# Fitting a minibinder to an SCP2 domain

Our starting design is a helical minibinder of 93 residues, resting against a largely helical patch of its target, an SCP2 domain-containing protein from Thermoproteaceae. Every structure and binding outcome we discuss is computed, and none is measured.

The target: MPKFPSKEWAEAFCKALNESSEYRSAAAKWEGDIIFLATNLPPELGIGDKSAMKFCLKHGHCNCVEFYQGDSAAQADAPYILEADYKTWLDVIAGKLQPIPAMVLGKIKVKKGSFSVLAQYVTASLAMIKAAQKVGIQ

The starting binder: SREEKIEALVEIFEIFVRVLGEDEEKVREFLAGFTLEQLMELFAQLFPEDKEKRREFFREARKKNPDLSEEEFEAIFEEFEEKYEEVREILKQ

A model of the two together, with the target as the first chain:
Amino acid sequence: MPKFPSKEWAEAFCKALNESSEYRSAAAKWEGDIIFLATNLPPELGIGDKSAMKFCLKHGHCNCVEFYQGDSAAQADAPYILEADYKTWLDVIAGKLQPIPAMVLGKIKVKKGSFSVLAQYVTASLAMIKAAQKVGIQ
Amino acid sequence: SREEKIEALVEIFEIFVRVLGEDEEKVREFLAGFTLEQLMELFAQLFPEDKEKRREFFREARKKNPDLSEEEFEAIFEEFEEKYEEVREILKQ
């Protein structure tokens, strides 16, 4: 079971999205790479204090994965960049914190991209969380 | 009706954003592009059925508006809670 976050975890997640009929339907019109930037990573992960997972997302498919750690994580770029600390990403994946409330509270920062566009794809975000749960976070 | 449900949902979002110190007119403009189904999903995601979870969410949201007094916060929350019950009933129709 891959550790979260890691390149292996991101690759498994991308595969899970491609196997999700729910994501395919809900994200059918989505076009845009998304970076999930995690901060305050625990040191025992051995990848520094930040990581960025970039997913090439288009029309319900995940077409590429890029993983960045340390200082390079802050330099990664995509049309959408969502930033949160490690605990927040774990809470979102566990279903303890929903994505839109997290953005409203500022626990997920929309560093780049449009919140109004993201909010219109709330069903797709729920499918993404379900896919992340299939990969696991242990 | 769909229009009645949409208006009720927009109105409760307008009450909530007062806790954030956000402009109600901007929120209404933002929401004008949403379908009823999208508004219902936002409502369900933002406002869980457990009142204490809703209060906790409101207190976290209040942190973005530090000038809001405790008295003002409680008044907004009680107004929201009355509207929440009304919205729940309208959405069942």
């Amino acid at each position: 079971m891959p550790k979260f976050p890691s390149k292996e975890w991101a690759e498994a997640f991308c595969k899970a999205l491609n196997e999700s009929s729910e994501y395919r339907s809900a994200a059918a019109k989505w076009e845009g790479d998304i970076i999930f930037l995690a901060t305050n990573l625990p040191p025992e992960l051995g990848i520094g204090d930040k990581s960025a997972m970039k997913f090439c997302l288009k029309h319900g498919h995940c077409n590429c994965v890029e993983f960045y750690q340390g200082d390079s994580a802050a330099q990664a770029d995509a049309p959408y960049i969502l930033e949160a600390d490690y605990k927040t990403w774990l809470d979102v994946i566990a279903g303890k914190l929903q994505p839109i409330p997290a953005m409203v509270l500022g626990k997920i920062k929309v560093k780049k991209g449009s919140f109004s566009v993201l909010a219109q794809y709330v069903t797709a975000s729920l499918a993404m969380i379900k896919a992340a749960q299939k990969v696991g976070i242990q | 009706s769909r229009e009645e449900k949409i208006e009720a949902l927009v109105e409760i979002f307008e009450i909530f954003v007062r806790v954030l110190g956000e402009d109600e007119e901007k929120v209404r403009e933002f929401l004008a592009g949403f379908t009823l189904e999208q508004l219902m999903e936002l409502f369900a995601q933002l406002f869980p059925e457990d009142k204490e979870k809703r209060r906790e969410f409101f207190r976290e949201a209040r942190k973005k508006n530090p000038d809001l007094s405790e008295e003002e916060f409680e008044a907004i929350f009680e107004e929201f809670e009355e509207k929440y019950e009304e919205v729940r009933e309208i959405l069942k129709q």

The binder's third helix, from Gln38 to Leu46, lies across target residues including Ile100, Pro101, Gln120 and Val122. Its fourth helix gathers Phe57, Glu60 and Lys64 around target Leu105, while Phe16 and Leu20 of its first helix meet target Val104. Binder Phe30 and Phe34 cover target Phe115, Ser116, Ala119 and Gln120.

We compare each mutant with the best design so far, which we call the template.

## 1. K51E

We try K51E, and binding to the target rises, per the model. Neither lysine nor glutamate at this fourth-helix position keeps a contact with the target, so the contacts don't explain the gain. The edit joins the template.

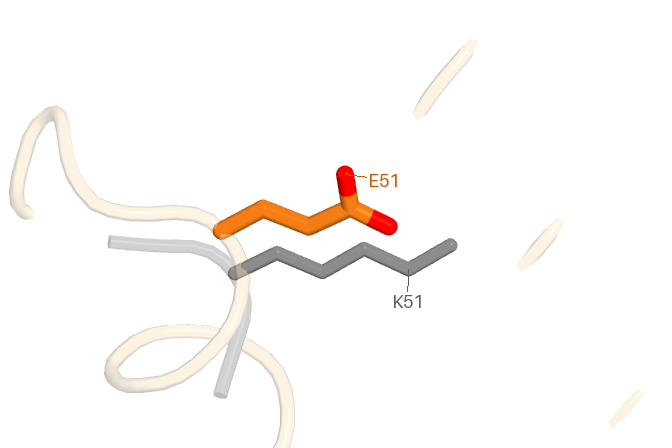
K51E, with the old side chain in gray and the new in orange; target residues, blue in close-ups, are too distant to appear here. Throughout, dashed lines are the polar contacts of just the one model drawn; some don't hold up in repeat predictions, and the text doesn't count them.

## 2. F16M

On this prediction, F16M would make binding weaker. Phe16, in the first helix, rests on target Val104, and methionine fails to hold that contact. Both are hydrophobic, but a rigid ring may stay against the valine more readily than a flexible chain. We keep Phe16.

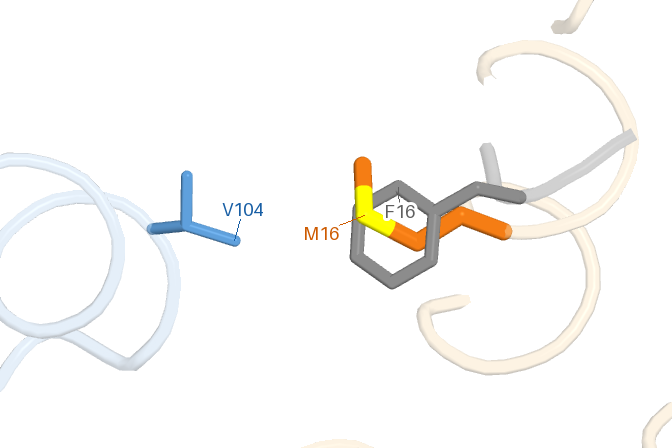
F16M beside target Val104.

## 3. E60I

Per the model, E60I probably lowers affinity sharply. Glu60, in the fourth helix, lies against target Leu105, but with isoleucine the binder has no reliable placement. Losing the charge may matter, as may putting a beta-branched residue in a helix.

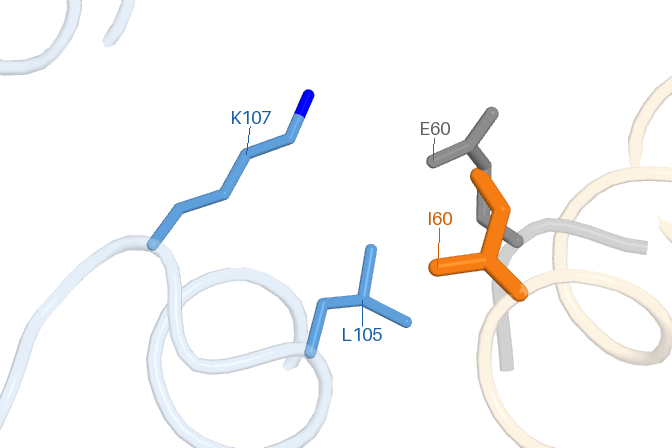
E60I with target Leu105 and Lys107.

## 4. E60L

Under E60L, the interface is expected to weaken. Leucine touches target Leu105, as glutamate does, and its better fit to a helix may explain why it costs less than isoleucine. Both mutants remove a negative charge near target Lys107, a plausible shared penalty. Glu60 stays.

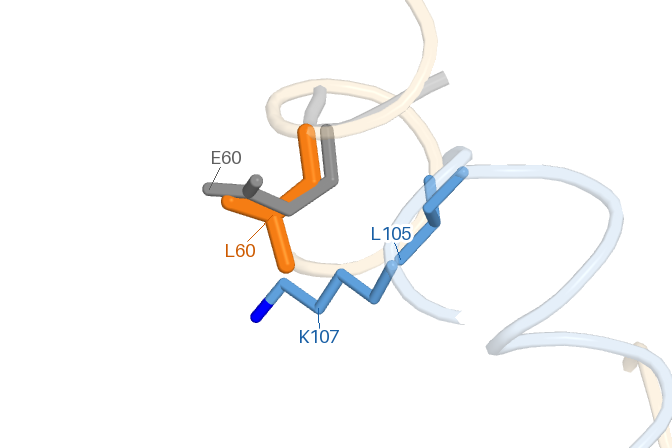
E60L with target Leu105 and Lys107.

## 5. F34W

We try F34W, and predicted binding drops steeply. Phe34 reaches from a binder loop onto target Ala119 and Gln120. With tryptophan, the model cannot settle on a bound arrangement, perhaps because the larger ring doesn't fit there.

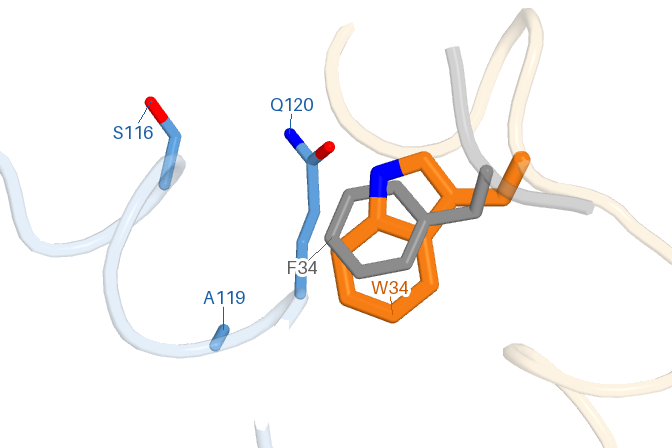
F34W near target Ser116, Ala119 and Gln120.

## 6. F57D

On this prediction, F57D would make binding far weaker. Phe57, in the fourth helix, covers target Pro101 and Leu105, whereas the mutant finds no convincing position. Aspartate is short and costly to strip of water, which likely makes it a poor partner for this nonpolar surface.

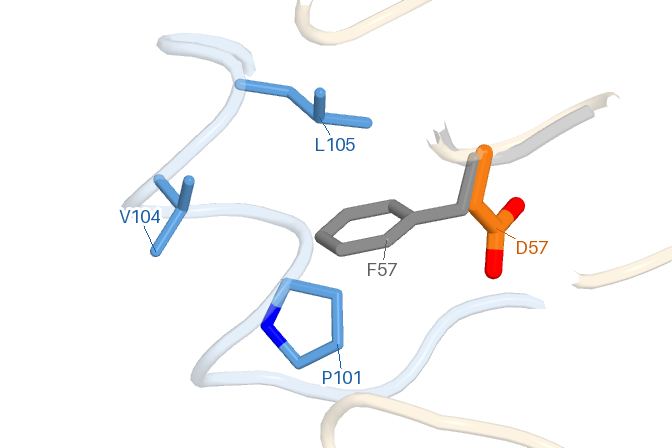
F57D, overlaid on the template's pose, with target Pro101, Val104 and Leu105.

## 7. F34L

Per the model, F34L probably cuts affinity by a wide margin. Leucine keeps target Gln120 but loses Ala119. Binder Phe30 picks up Ala119, and binder Lys64 gains a hydrogen bond to the backbone of target Val104, yet these don't compensate. With both larger and smaller replacements faring badly, this loop position seems to need phenylalanine's shape.

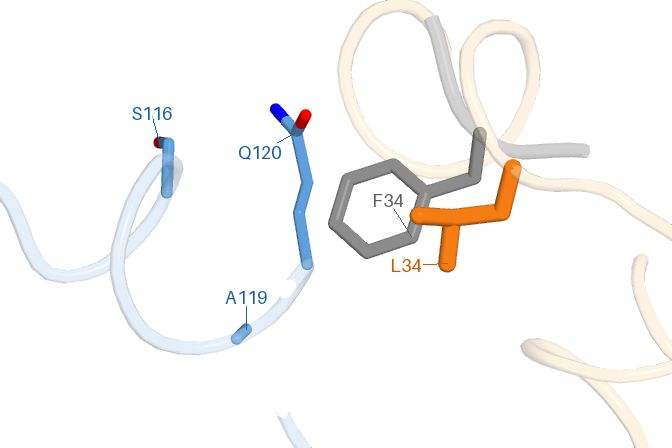
F34L near target Ser116, Ala119 and Gln120.

## 8. Q45E

Under Q45E, the modelled interface becomes much weaker. In the template, Gln45 of the third helix touches target Gln98, Ile100, Pro101 and Val122, and hydrogen-bonds to the Ile100 backbone. Glutamate has nearly the same shape, yet leaves the docking uncertain. The likely trouble is burying a charge among mostly nonpolar neighbors.

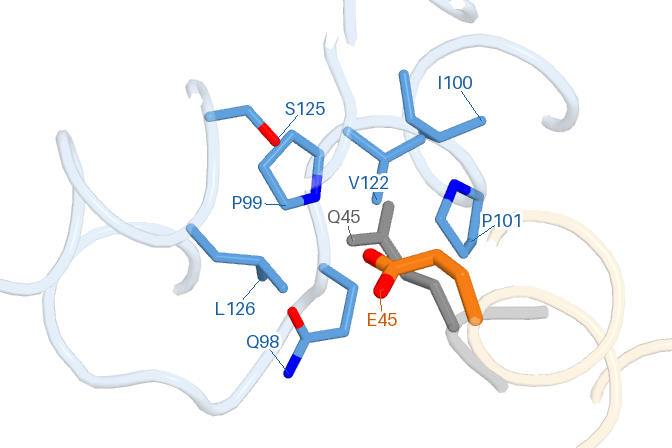
Q45E among target residues including Gln98, Ile100, Pro101 and Val122.

## 9. Q38Y

We try Q38Y, and computed binding falls a long way. Gln38, in the third helix, leans on target Gln120 and hydrogen-bonds to its backbone. Tyrosine yields no dependable complex; presumably its bulky ring cannot reproduce the amide's geometry.

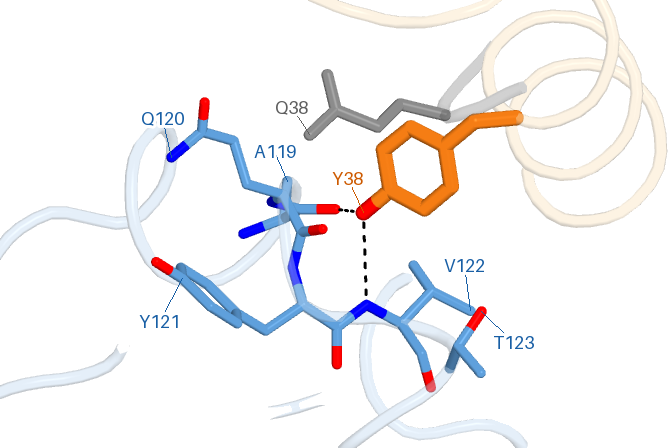
Q38Y beside the target stretch from Ala119 to Thr123.

## 10. L46I

On this prediction, L46I would weaken binding greatly. Leu46, in the third helix, sits against target Ile100 and Pro101, and with isoleucine the binding mode is unresolved. Simply moving a branch toward the backbone may be enough to disturb a close fit or the helix itself.

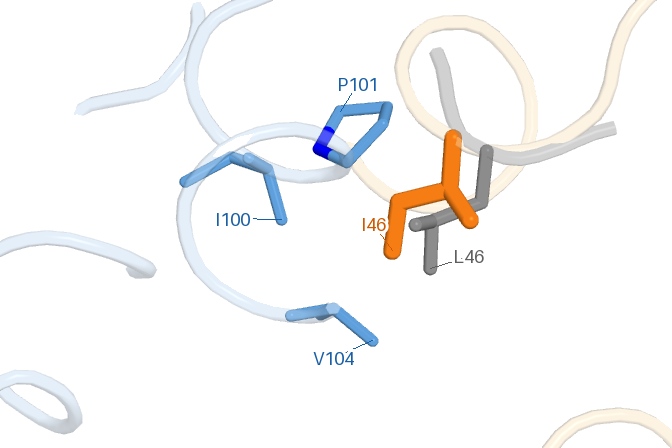
L46I, overlaid on the template's pose, with target Ile100, Pro101 and Val104.

## 11. L42E

Per the model, L42E probably brings a large loss of affinity. Leu42, one turn earlier in that helix, makes a hydrophobic contact with target Ile100. The glutamate mutant cannot be placed with confidence, again suggesting that this patch tolerates negative charge poorly.

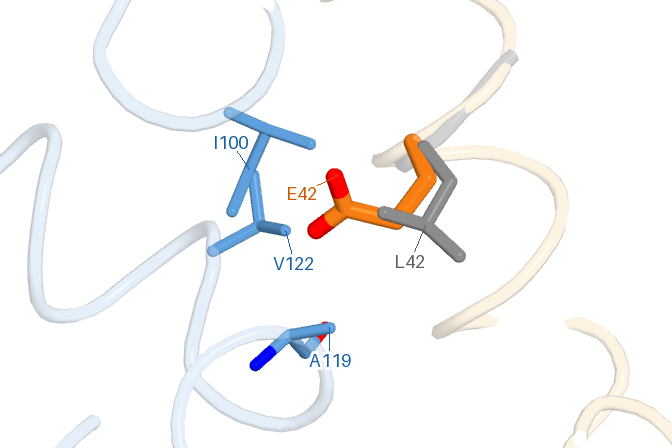
L42E, overlaid on the template's pose, with target Ile100, Ala119 and Val122.

## 12. F30N

Under F30N, the interface is predicted to become far weaker. Phe30, in the second helix, lies on target Phe115 and Ser116, but asparagine leaves the complex poorly defined. A small polar amide probably cannot replace a broad ring against an aromatic neighbor.

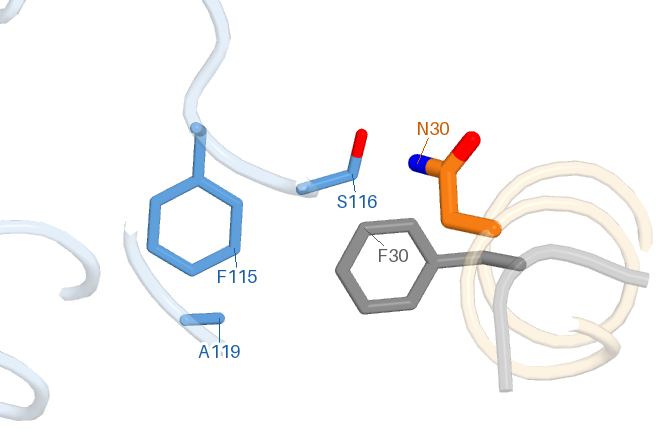
F30N with target Phe115, Ser116 and Ala119.

## 13. K64E

We try K64E, and binding drops heavily, per the model. Lys64, in the fourth helix, presses against target Leu105, which glutamate only grazes. Lysine's long hydrocarbon stem may be what counts, though length and charge change together here. Our template still carries only K51E.

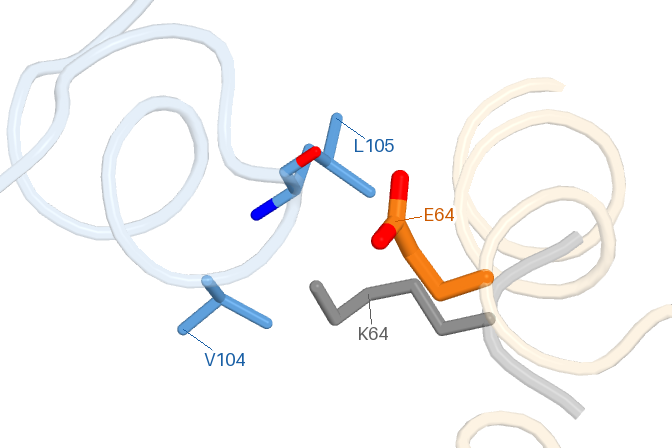
K64E beside target Val104 and Leu105.

## 14. Q45V

On this prediction, Q45V would make binding far stronger. Valine keeps target Gln98, Pro101 and Val122 but gives up Ile100, hydrogen bond included. Binder Leu42 and Leu46 also lose Ile100, and binder Leu20 leaves target Val104, while binder Lys64 gains a hydrogen bond to the Val104 backbone.

So tallying contacts would mislead us. A compact nonpolar side chain may suit this site better than polar glutamine, and much better than charged glutamate. Q45V joins K51E in the template.

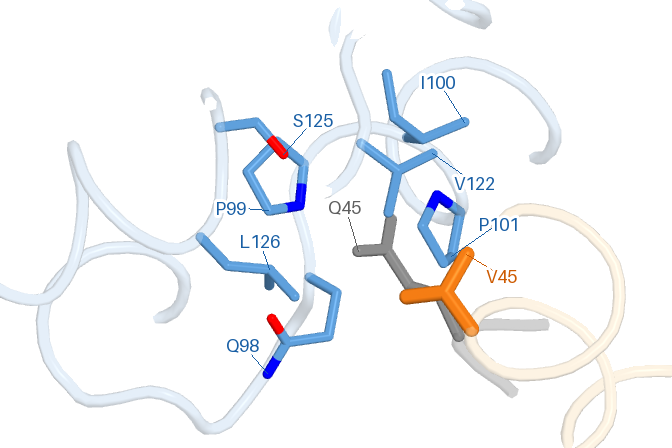
Q45V among target residues including Gln98, Ile100, Pro101 and Val122.

## 15. G33P

Per the model, G33P probably boosts affinity. Gly33, in a binder loop, has no lasting target contact, and proline just brushes target Ser116 and Gln120. Because proline restricts the backbone, the gain may come from steadying the loop that presents Phe34. We carry this edit forward too.

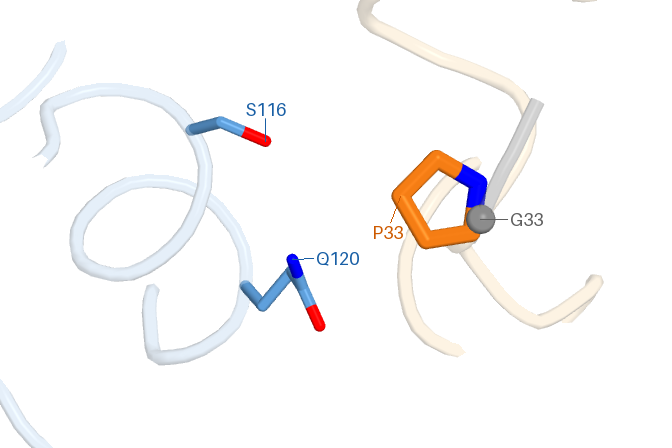
G33P near target Ser116 and Gln120.

## 16. Q38T

Under Q38T, the computed interface becomes weaker. Threonine still touches target Gln120 but loses the hydrogen bond to its backbone, and binder Phe57 slips off target Val104. Taken with the tyrosine mutant, this suggests that the site favors glutamine's slender reach and amide tip. We keep Gln38.

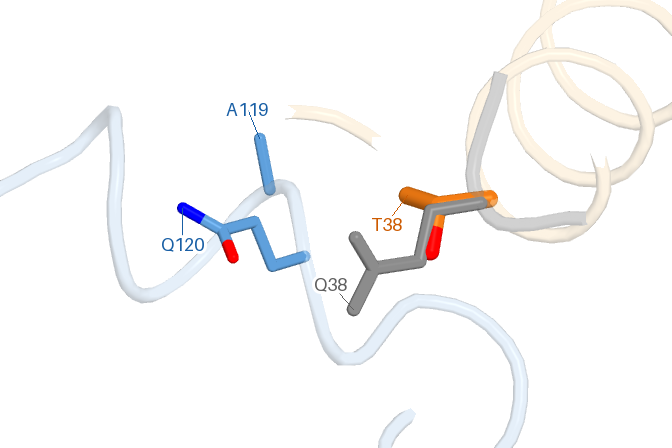
Q38T beside target Ala119 and Gln120.

## 17. D23T

We try D23T, and predicted binding holds about steady. Neither side chain at this binder loop position stays in touch with the target, which fits the neutral result. The template is unchanged.

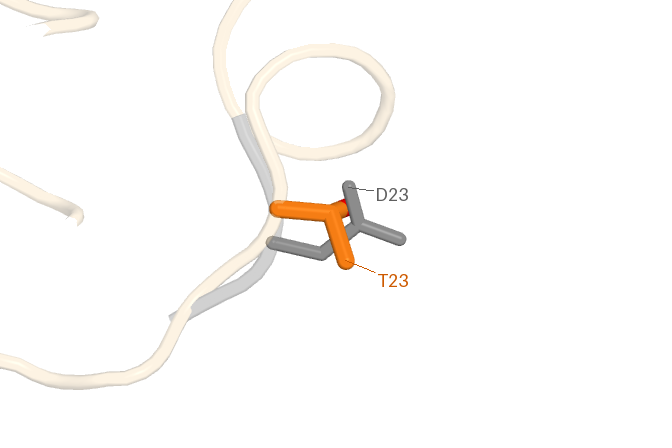
D23T, with no target residue near enough to draw.

## What this target wants

The best design overall is G33P/Q45V/K51E, with a confidently modelled interface and far better predicted binding than the start.

Its sequence: SREEKIEALVEIFEIFVRVLGEDEEKVREFLAPFTLEQLMELFAVLFPEDEEKRREFFREARKKNPDLSEEEFEAIFEEFEEKYEEVREILKQ

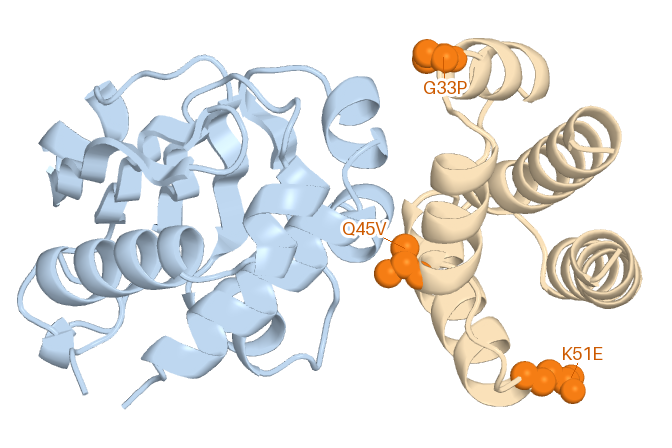
The final complex, with the target in pale blue, the binder in pale orange and the G33P/Q45V/K51E side chains as orange spheres.

The predictions favor a closely fitted nonpolar center. That means a compact valine at binder position 45, with Leu46 and Phe57 joining it around target Pro101. It also means phenylalanines at binder positions 16, 30 and 34, facing target Val104, Phe115 and Ala119 respectively.

Around that center, they favor long polar side chains that both pack and bond. Binder Gln38 and Lys64 reach the target backbone at Gln120 and Val104. In the final complex, binder Glu60 forms a salt bridge with target Lys107, and binder Glu41, which no mutant tests, hydrogen-bonds to target Thr123. Proline at binder position 33 and glutamate at 51 help with little or no direct contact.

The predictions disfavor acidic residues at binder positions 42, 45, 57 and 64, and hydrophobic replacements for Glu60. They also warn us against assuming that a similar side chain is safe, since even F34L and L46I carry large computed losses.